The target was the FAD assembly factor SdhE from Gammaproteobacteria.

Target sequence: MISNEERNRLCWRSRRGVLELDLLLGPFIQEMYEALTPEQRKTYALLLEQEDTDLLDWFARKKVAENDSLQKLVDIILDHA

Starting binder sequence: LREFRRAVDRLAREYKRVREGKAPLSEGYFADIDSQFRAALRKYADEARRDREASFLYRRLEFLHTLFRRAARKWRAAQ

Predicted structure:
Amino acid sequence: MISNEERNRLCWRSRRGVLELDLLLGPFIQEMYEALTPEQRKTYALLLEQEDTDLLDWFARKKVAENDSLQKLVDIILDHA
Amino acid sequence: LREFRRAVDRLAREYKRVREGKAPLSEGYFADIDSQFRAALRKYADEARRDREASFLYRRLEFLHTLFRRAARKWRAAQ
Repeated sequence: MISNEERNRLCWRSRRGVLELDLLLGPFIQEMYEALTPEQRKTYALLLEQEDTDLLDWFARKKVAENDSLQKLVDIILDHA
Repeated sequence: LREFRRAVDRLAREYKRVREGKAPLSEGYFADIDSQFRAALRKYADEARRDREASFLYRRLEFLHTLFRRAARKWRAAQ
């Protein structure tokens, strides 16, 4: 349980208040947290700091993330959906 | 703007129904809803360029369409 602090924080921050983002991000982090590397978890935390409009554009394939690690994670999240 | 928001909300609920296993999945169903996505994207494109709130709704609509098409592909592959 103590090891779940980061997981719980990431899960809380995955709730964006936009239905489609919540339906994508919530299940992803809840199901995949343990499968992600520490670097991928850090990248996920960075993803959550981005604006909802950027998230929407990346997931809709309207733009490519400037950070290669971010873009790879976007792809992984979409594949999980 | 009010009409556009309602259209986006309705399509979001259709996607939620698909995710929850409550939608009547078929080629016809997916084709019908996809047609509604495309019609909305055409109808509201100009408003989205002129208004920030409409621009956000349009981004939501584009993402929802992507998600819906992915759901259709997964359903089709499982047939």

All structures were computed rather than measured, as was every judgement that a replacement strengthened, weakened or maintained binding.

The first mutant carried F56N in helix 3 of the binder, where Phe56 had rested against Asp52, Thr53 and Leu56 of the target. Relative to the parent (the best design so far, here the starting sequence), it was predicted to be very harmful. No reliable model of the complex emerged, probably because a small polar amide could not cover the surface that the ring had buried.

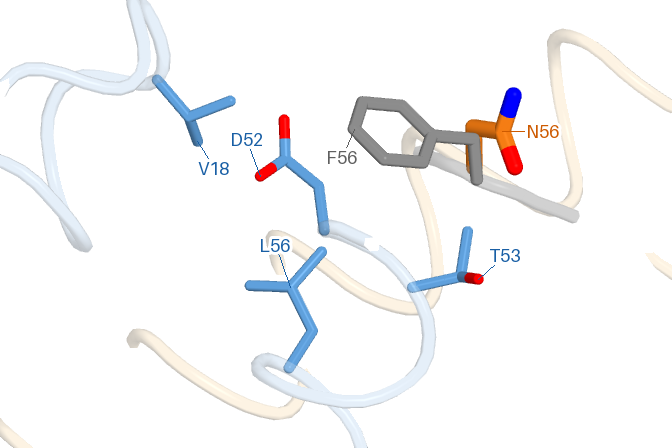
The F56N site beside target Val18, Asp52, Thr53 and Leu56, with the old side chain in gray, the new one in orange and target residues in blue. Dashes in these pictures mark polar contacts in a single prediction; the text follows the consensus of the predictions, so the two can differ.

Further along that helix, L64Y replaced a leucine that lay against the target's Glu20. This replacement was expected to hurt severely. The binder could no longer be placed with confidence, which suggested that the site had too little room for a rigid phenol ring.

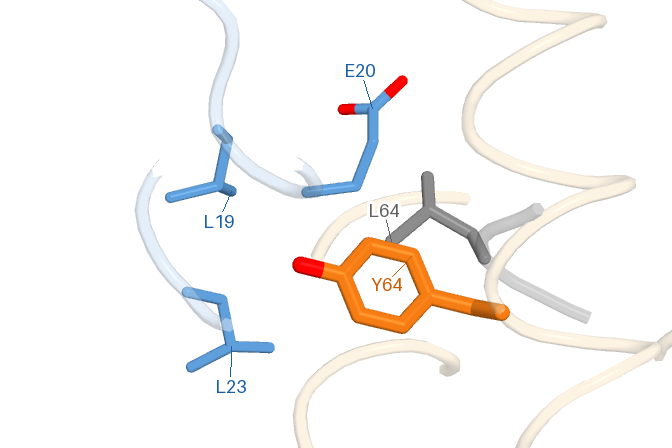
L64Y, shown with target Leu19, Glu20 and Leu23.

Binder Lys74, also in helix 3, donated a hydrogen bond to the backbone of the target's terminal Ala81. The K74Y mutant was predicted to be harmful. Tyrosine only grazed that alanine, and its bulky ring may have been awkward to accommodate beside the end of the target chain.

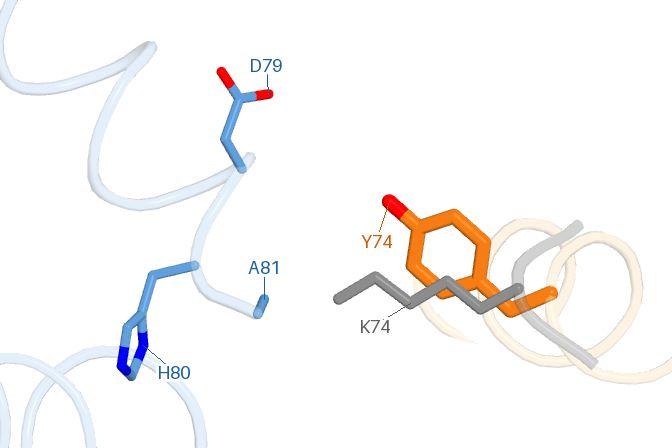
K74Y near target Asp79, His80 and Ala81.

In helix 1 of the binder, Y15I replaced a tyrosine that leaned on target Leu23. The change was expected to hurt greatly, and it left no dependable binding mode. A short, β-branched side chain presumably could not reproduce the broad face that the ring had offered the leucine.

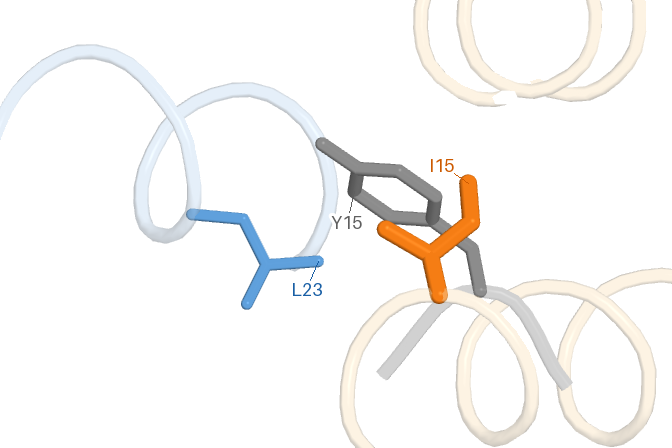
Y15I next to target Leu23.

The replacement L67V shortened a helix 3 leucine that only brushed target Glu20 and Leu24. It was predicted to be harmful. Valine made a marginal contact with target Leu78 instead, and binder Phe63 lost its packing against target Ala60. Leucine's shape may therefore have helped to seat the helix, despite its light contacts.

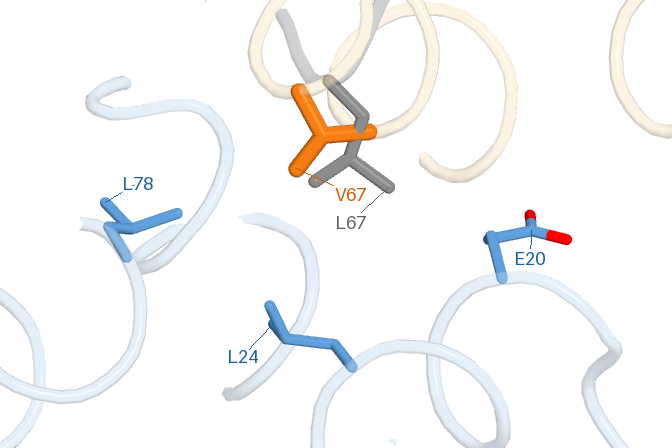
L67V among target Glu20, Leu24 and Leu78.

With K74I, the binder lysine that hydrogen-bonded to the backbone of target Ala81 became isoleucine. This mutant was predicted to be harmless but no better, and the parent was kept. Like tyrosine, isoleucine lost the bond and scarcely reached the alanine. The bond thus seemed dispensable, and the earlier penalty more likely arose from tyrosine itself.

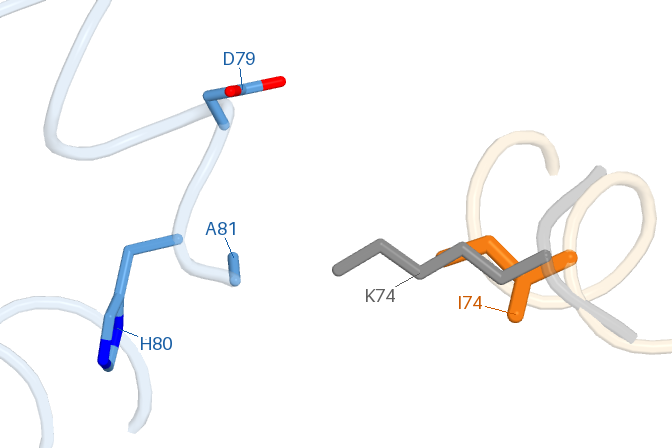
K74I alongside target Asp79, His80 and Ala81.

Thr66, in the binder's helix 3, made only glancing contact with target Phe59 and Ala60. T66I was expected to help, and this mutant became the parent. Isoleucine settled against the alanine, probably because a somewhat larger, wholly nonpolar side chain matched its methyl group better than threonine had.

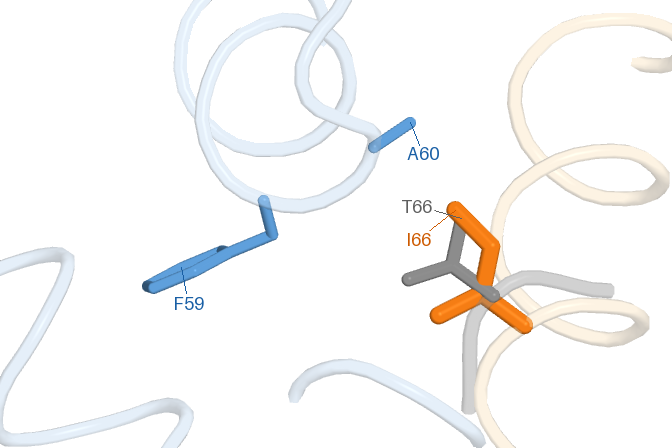
T66I facing target Phe59 and Ala60.

On this background, R19K replaced a helix 1 arginine that hydrogen-bonded to the backbone of target Leu23. The replacement was predicted to be very helpful and was carried forward. Lysine gave up that bond and only skimmed target Ala81, while binder Phe56 gained contact with target Val18. Removing the guanidinium group may have let the binder settle more favorably, although the contacts did not fully explain so large a gain.

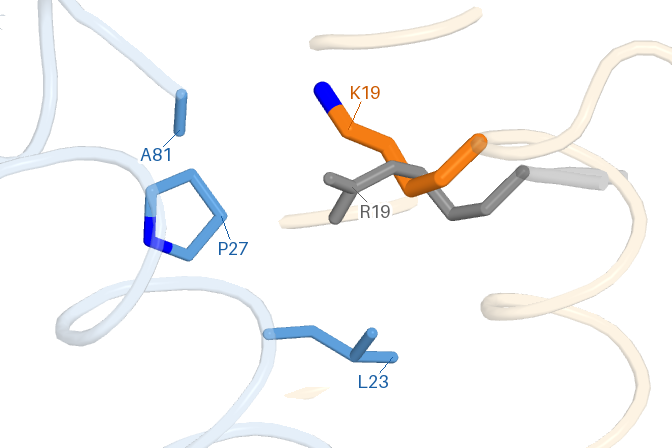
R19K with target Leu23, Pro27 and Ala81.

The P24E mutant altered a binder loop proline that had no persistent contact with the target. It was expected neither to help nor to hurt, and it was not retained. Glutamate likewise found no lasting partner, consistent with a position outside the interface.

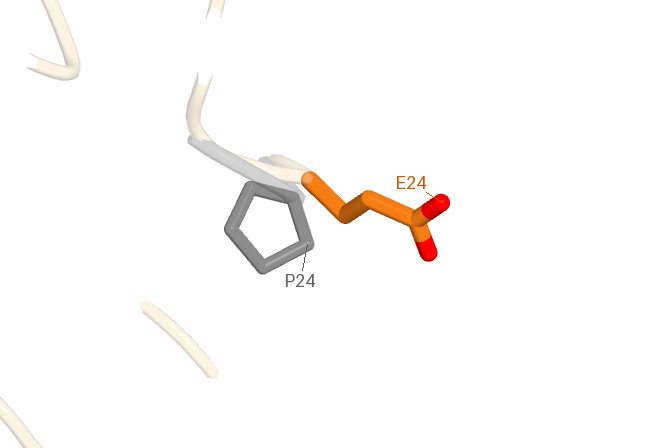
P24E, with no target residue near enough to be drawn.

In the parent, binder Leu67 now lay at the fringe of target Glu20 and Ala81. Its replacement by proline, L67P, was predicted to be severely harmful. No convincing complex was obtained. Proline lacks the backbone amide hydrogen needed within a helix, so it probably distorted helix 3.

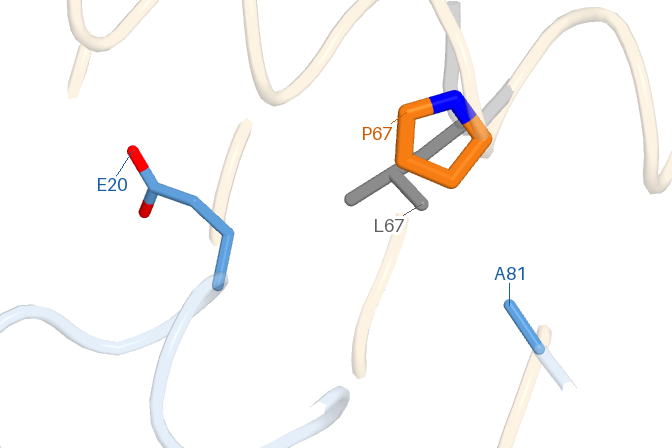
L67P laid onto the parent's pose, with target Glu20 and Ala81.

R70I replaced a helix 3 arginine that lay against target Leu78, hydrogen-bonded to the backbones of target Leu78 and Asp79, and formed a salt bridge with the latter. The mutant was expected to help and was adopted as the parent. Isoleucine kept only the packing against the leucine, while binder Lys74 gained a hydrogen bond to the backbone of target Asp79. Arginine's polar contacts may have scarcely repaid the cost of desolvating and ordering its long side chain.

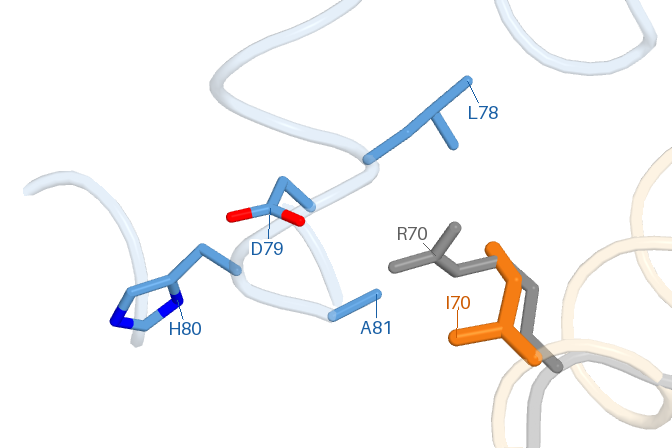
R70I beside target Leu78, Asp79, His80 and Ala81.

Binder Arg60, in helix 3, stretched across target Val18 and Glu20 and formed a salt bridge with the glutamate. R60V was predicted to be highly harmful. The bound arrangement became uncertain, plausibly because valine supplied neither the reach nor the positive charge of arginine.

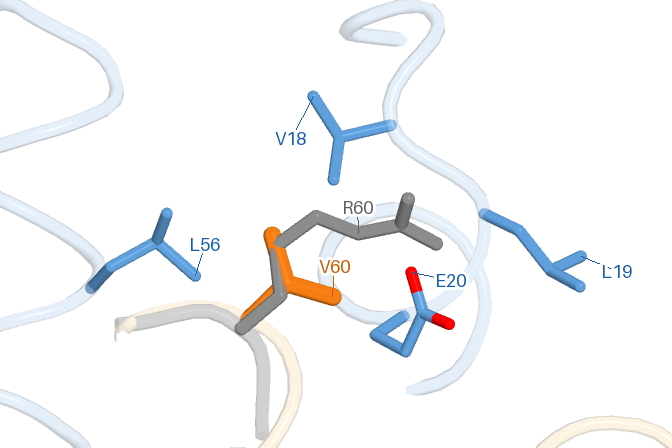
R60V amid target Val18, Leu19, Glu20 and Leu56.

The L67R mutant placed arginine where the binder's leucine lightly touched target Glu20, Leu24 and Ala81. It was expected to hurt badly and yielded no trustworthy complex. Despite the nearby glutamate, a long charged side chain apparently did not suit this partly nonpolar space.

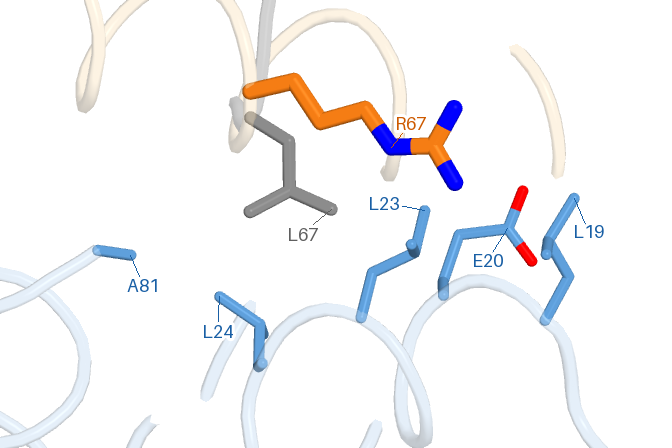
L67R with target Leu19, Glu20, Leu23, Leu24 and Ala81.

In helix 1, K16R exchanged a binder lysine that ran along target Leu19 and Leu23. The replacement was predicted to be harmless, with no advantage, so the parent stood. Arginine met the same leucines, suggesting that the aliphatic stem common to both side chains mattered more than the type of charged tip.

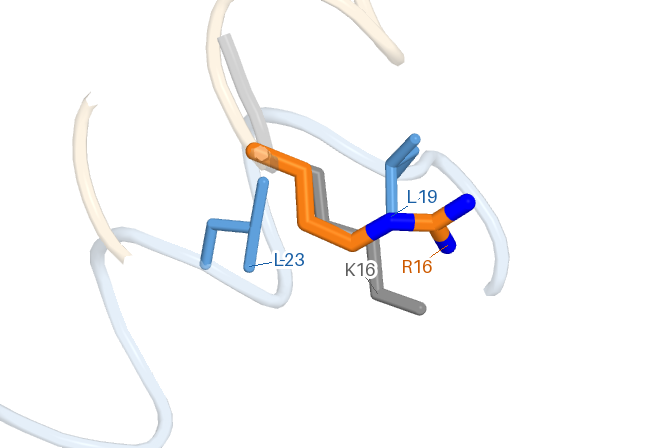
K16R against target Leu19 and Leu23.

R60N substituted a neutral amide for the binder arginine that contacted target Val18 and paired with target Glu20. This change was expected to hurt greatly. As with valine, the complex could not be modelled reliably, so polarity alone seemed no substitute for length and charge.

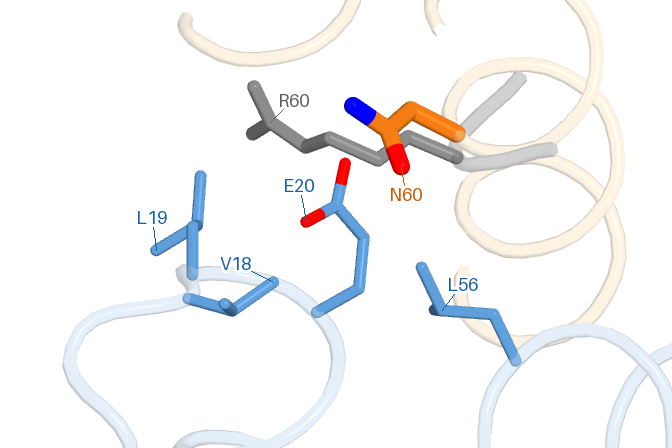
R60N near target Val18, Leu19, Glu20 and Leu56.

The binder's Tyr15, whose ring rested on target Leu23, became leucine in Y15L. The mutant was predicted to be harmful. Leucine preserved the local contact, but binder Ile70 lost its packing against target Leu78. Taken with Y15I, this suggested that the ring helped to orient the binder in a way that the aliphatic side chains did not.

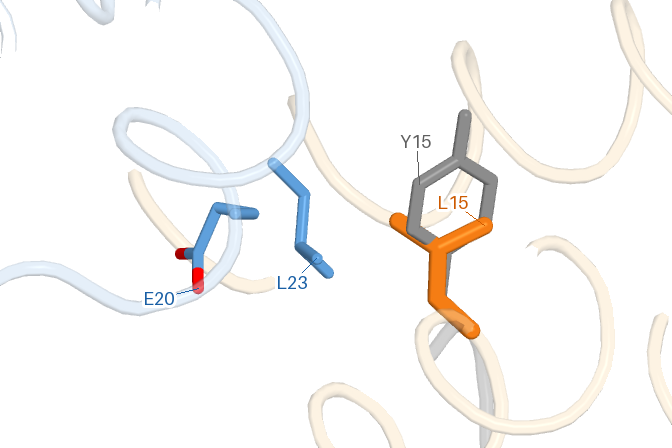
Y15L beside target Glu20 and Leu23.

L67Y introduced an aromatic ring in place of the binder leucine that skirted target Glu20, Leu24 and Ala81. It was predicted to be very harmful, and no well-defined binding mode remained. Crowding was a likely cause, and the variants at this position together pointed to a need for leucine's particular size, shape and helical preference.

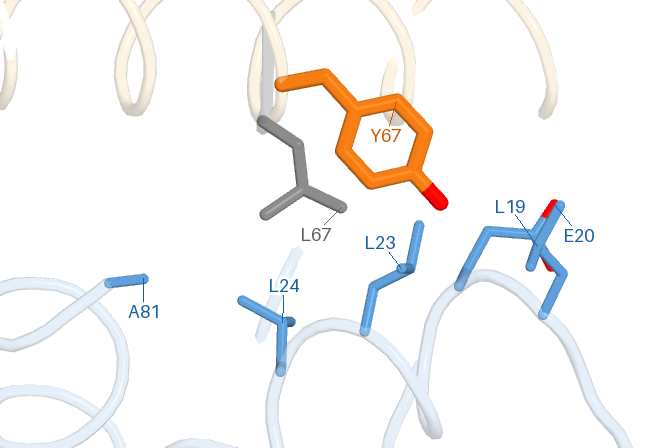
L67Y among target Leu19, Glu20, Leu23, Leu24 and Ala81.

I66W enlarged the helix 3 residue that sat against target Ala60. The replacement was expected to hurt and was not kept. Tryptophan contacted target Ala60 and Arg61 and hydrogen-bonded to the alanine's backbone, and binder Phe63 also gained contact with that alanine. However, binder Ile70 no longer rested on target Leu78. The large ring may have shifted the helix, making local contacts at the expense of the fit further along.

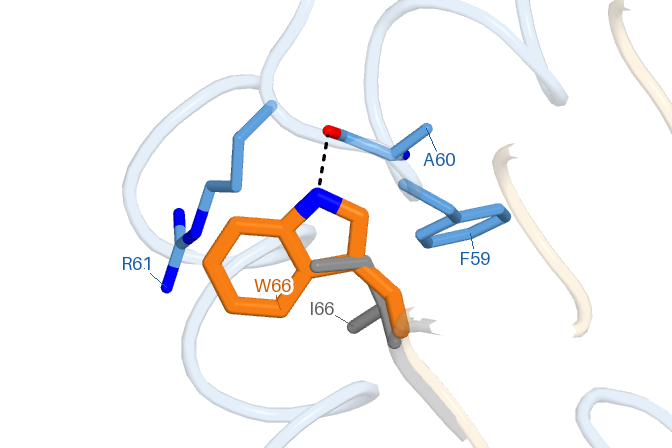
I66W with target Phe59, Ala60 and Arg61.

The best design overall combined R19K, T66I and R70I. Together these replacements were predicted to be very helpful relative to the starting binder, and the interface was modelled with confidence.

Final binder sequence: LREFRRAVDRLAREYKRVKEGKAPLSEGYFADIDSQFRAALRKYADEARRDREASFLYRRLEFLHILFRIAARKWRAAQ

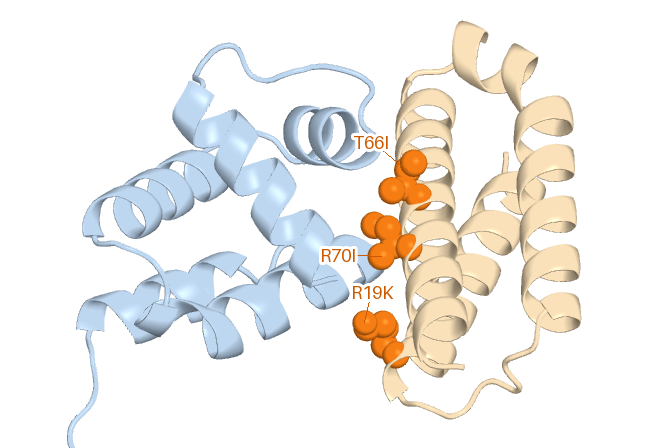
The whole final complex, with the target in pale blue, the binder in pale orange and the side chains that differ from the start as orange spheres.

Overall, the predictions favored a binder that engaged SdhE mainly through helix 3. They called for an aromatic Phe56 against target Val18, Asp52, Thr53 and Leu56, and a long, positive Arg60 paired with target Glu20. Medium-sized aliphatic side chains were preferred further along the binder: leucine at positions 64 and 67, Ile66 against target Ala60, and Ile70 against target Leu78. Binder Phe63 covered a largely hydrophobic patch, and binder Arg59 and Glu62 formed salt bridges with target Asp57 and Lys62, respectively, although these positions were not varied. In helix 1, the models favored an aromatic Tyr15 against target Leu23, accepted lysine or arginine at position 16, and strongly preferred lysine to arginine at position 19.

The predictions argued against short side chains at binder positions 56 and 60, aliphatic substitutes at 15, large aromatic rings at 64, 66, 67 and 74, and valine, proline or arginine at 67. A close fit of side-chain size and shape appeared to matter more than additional hydrogen bonds.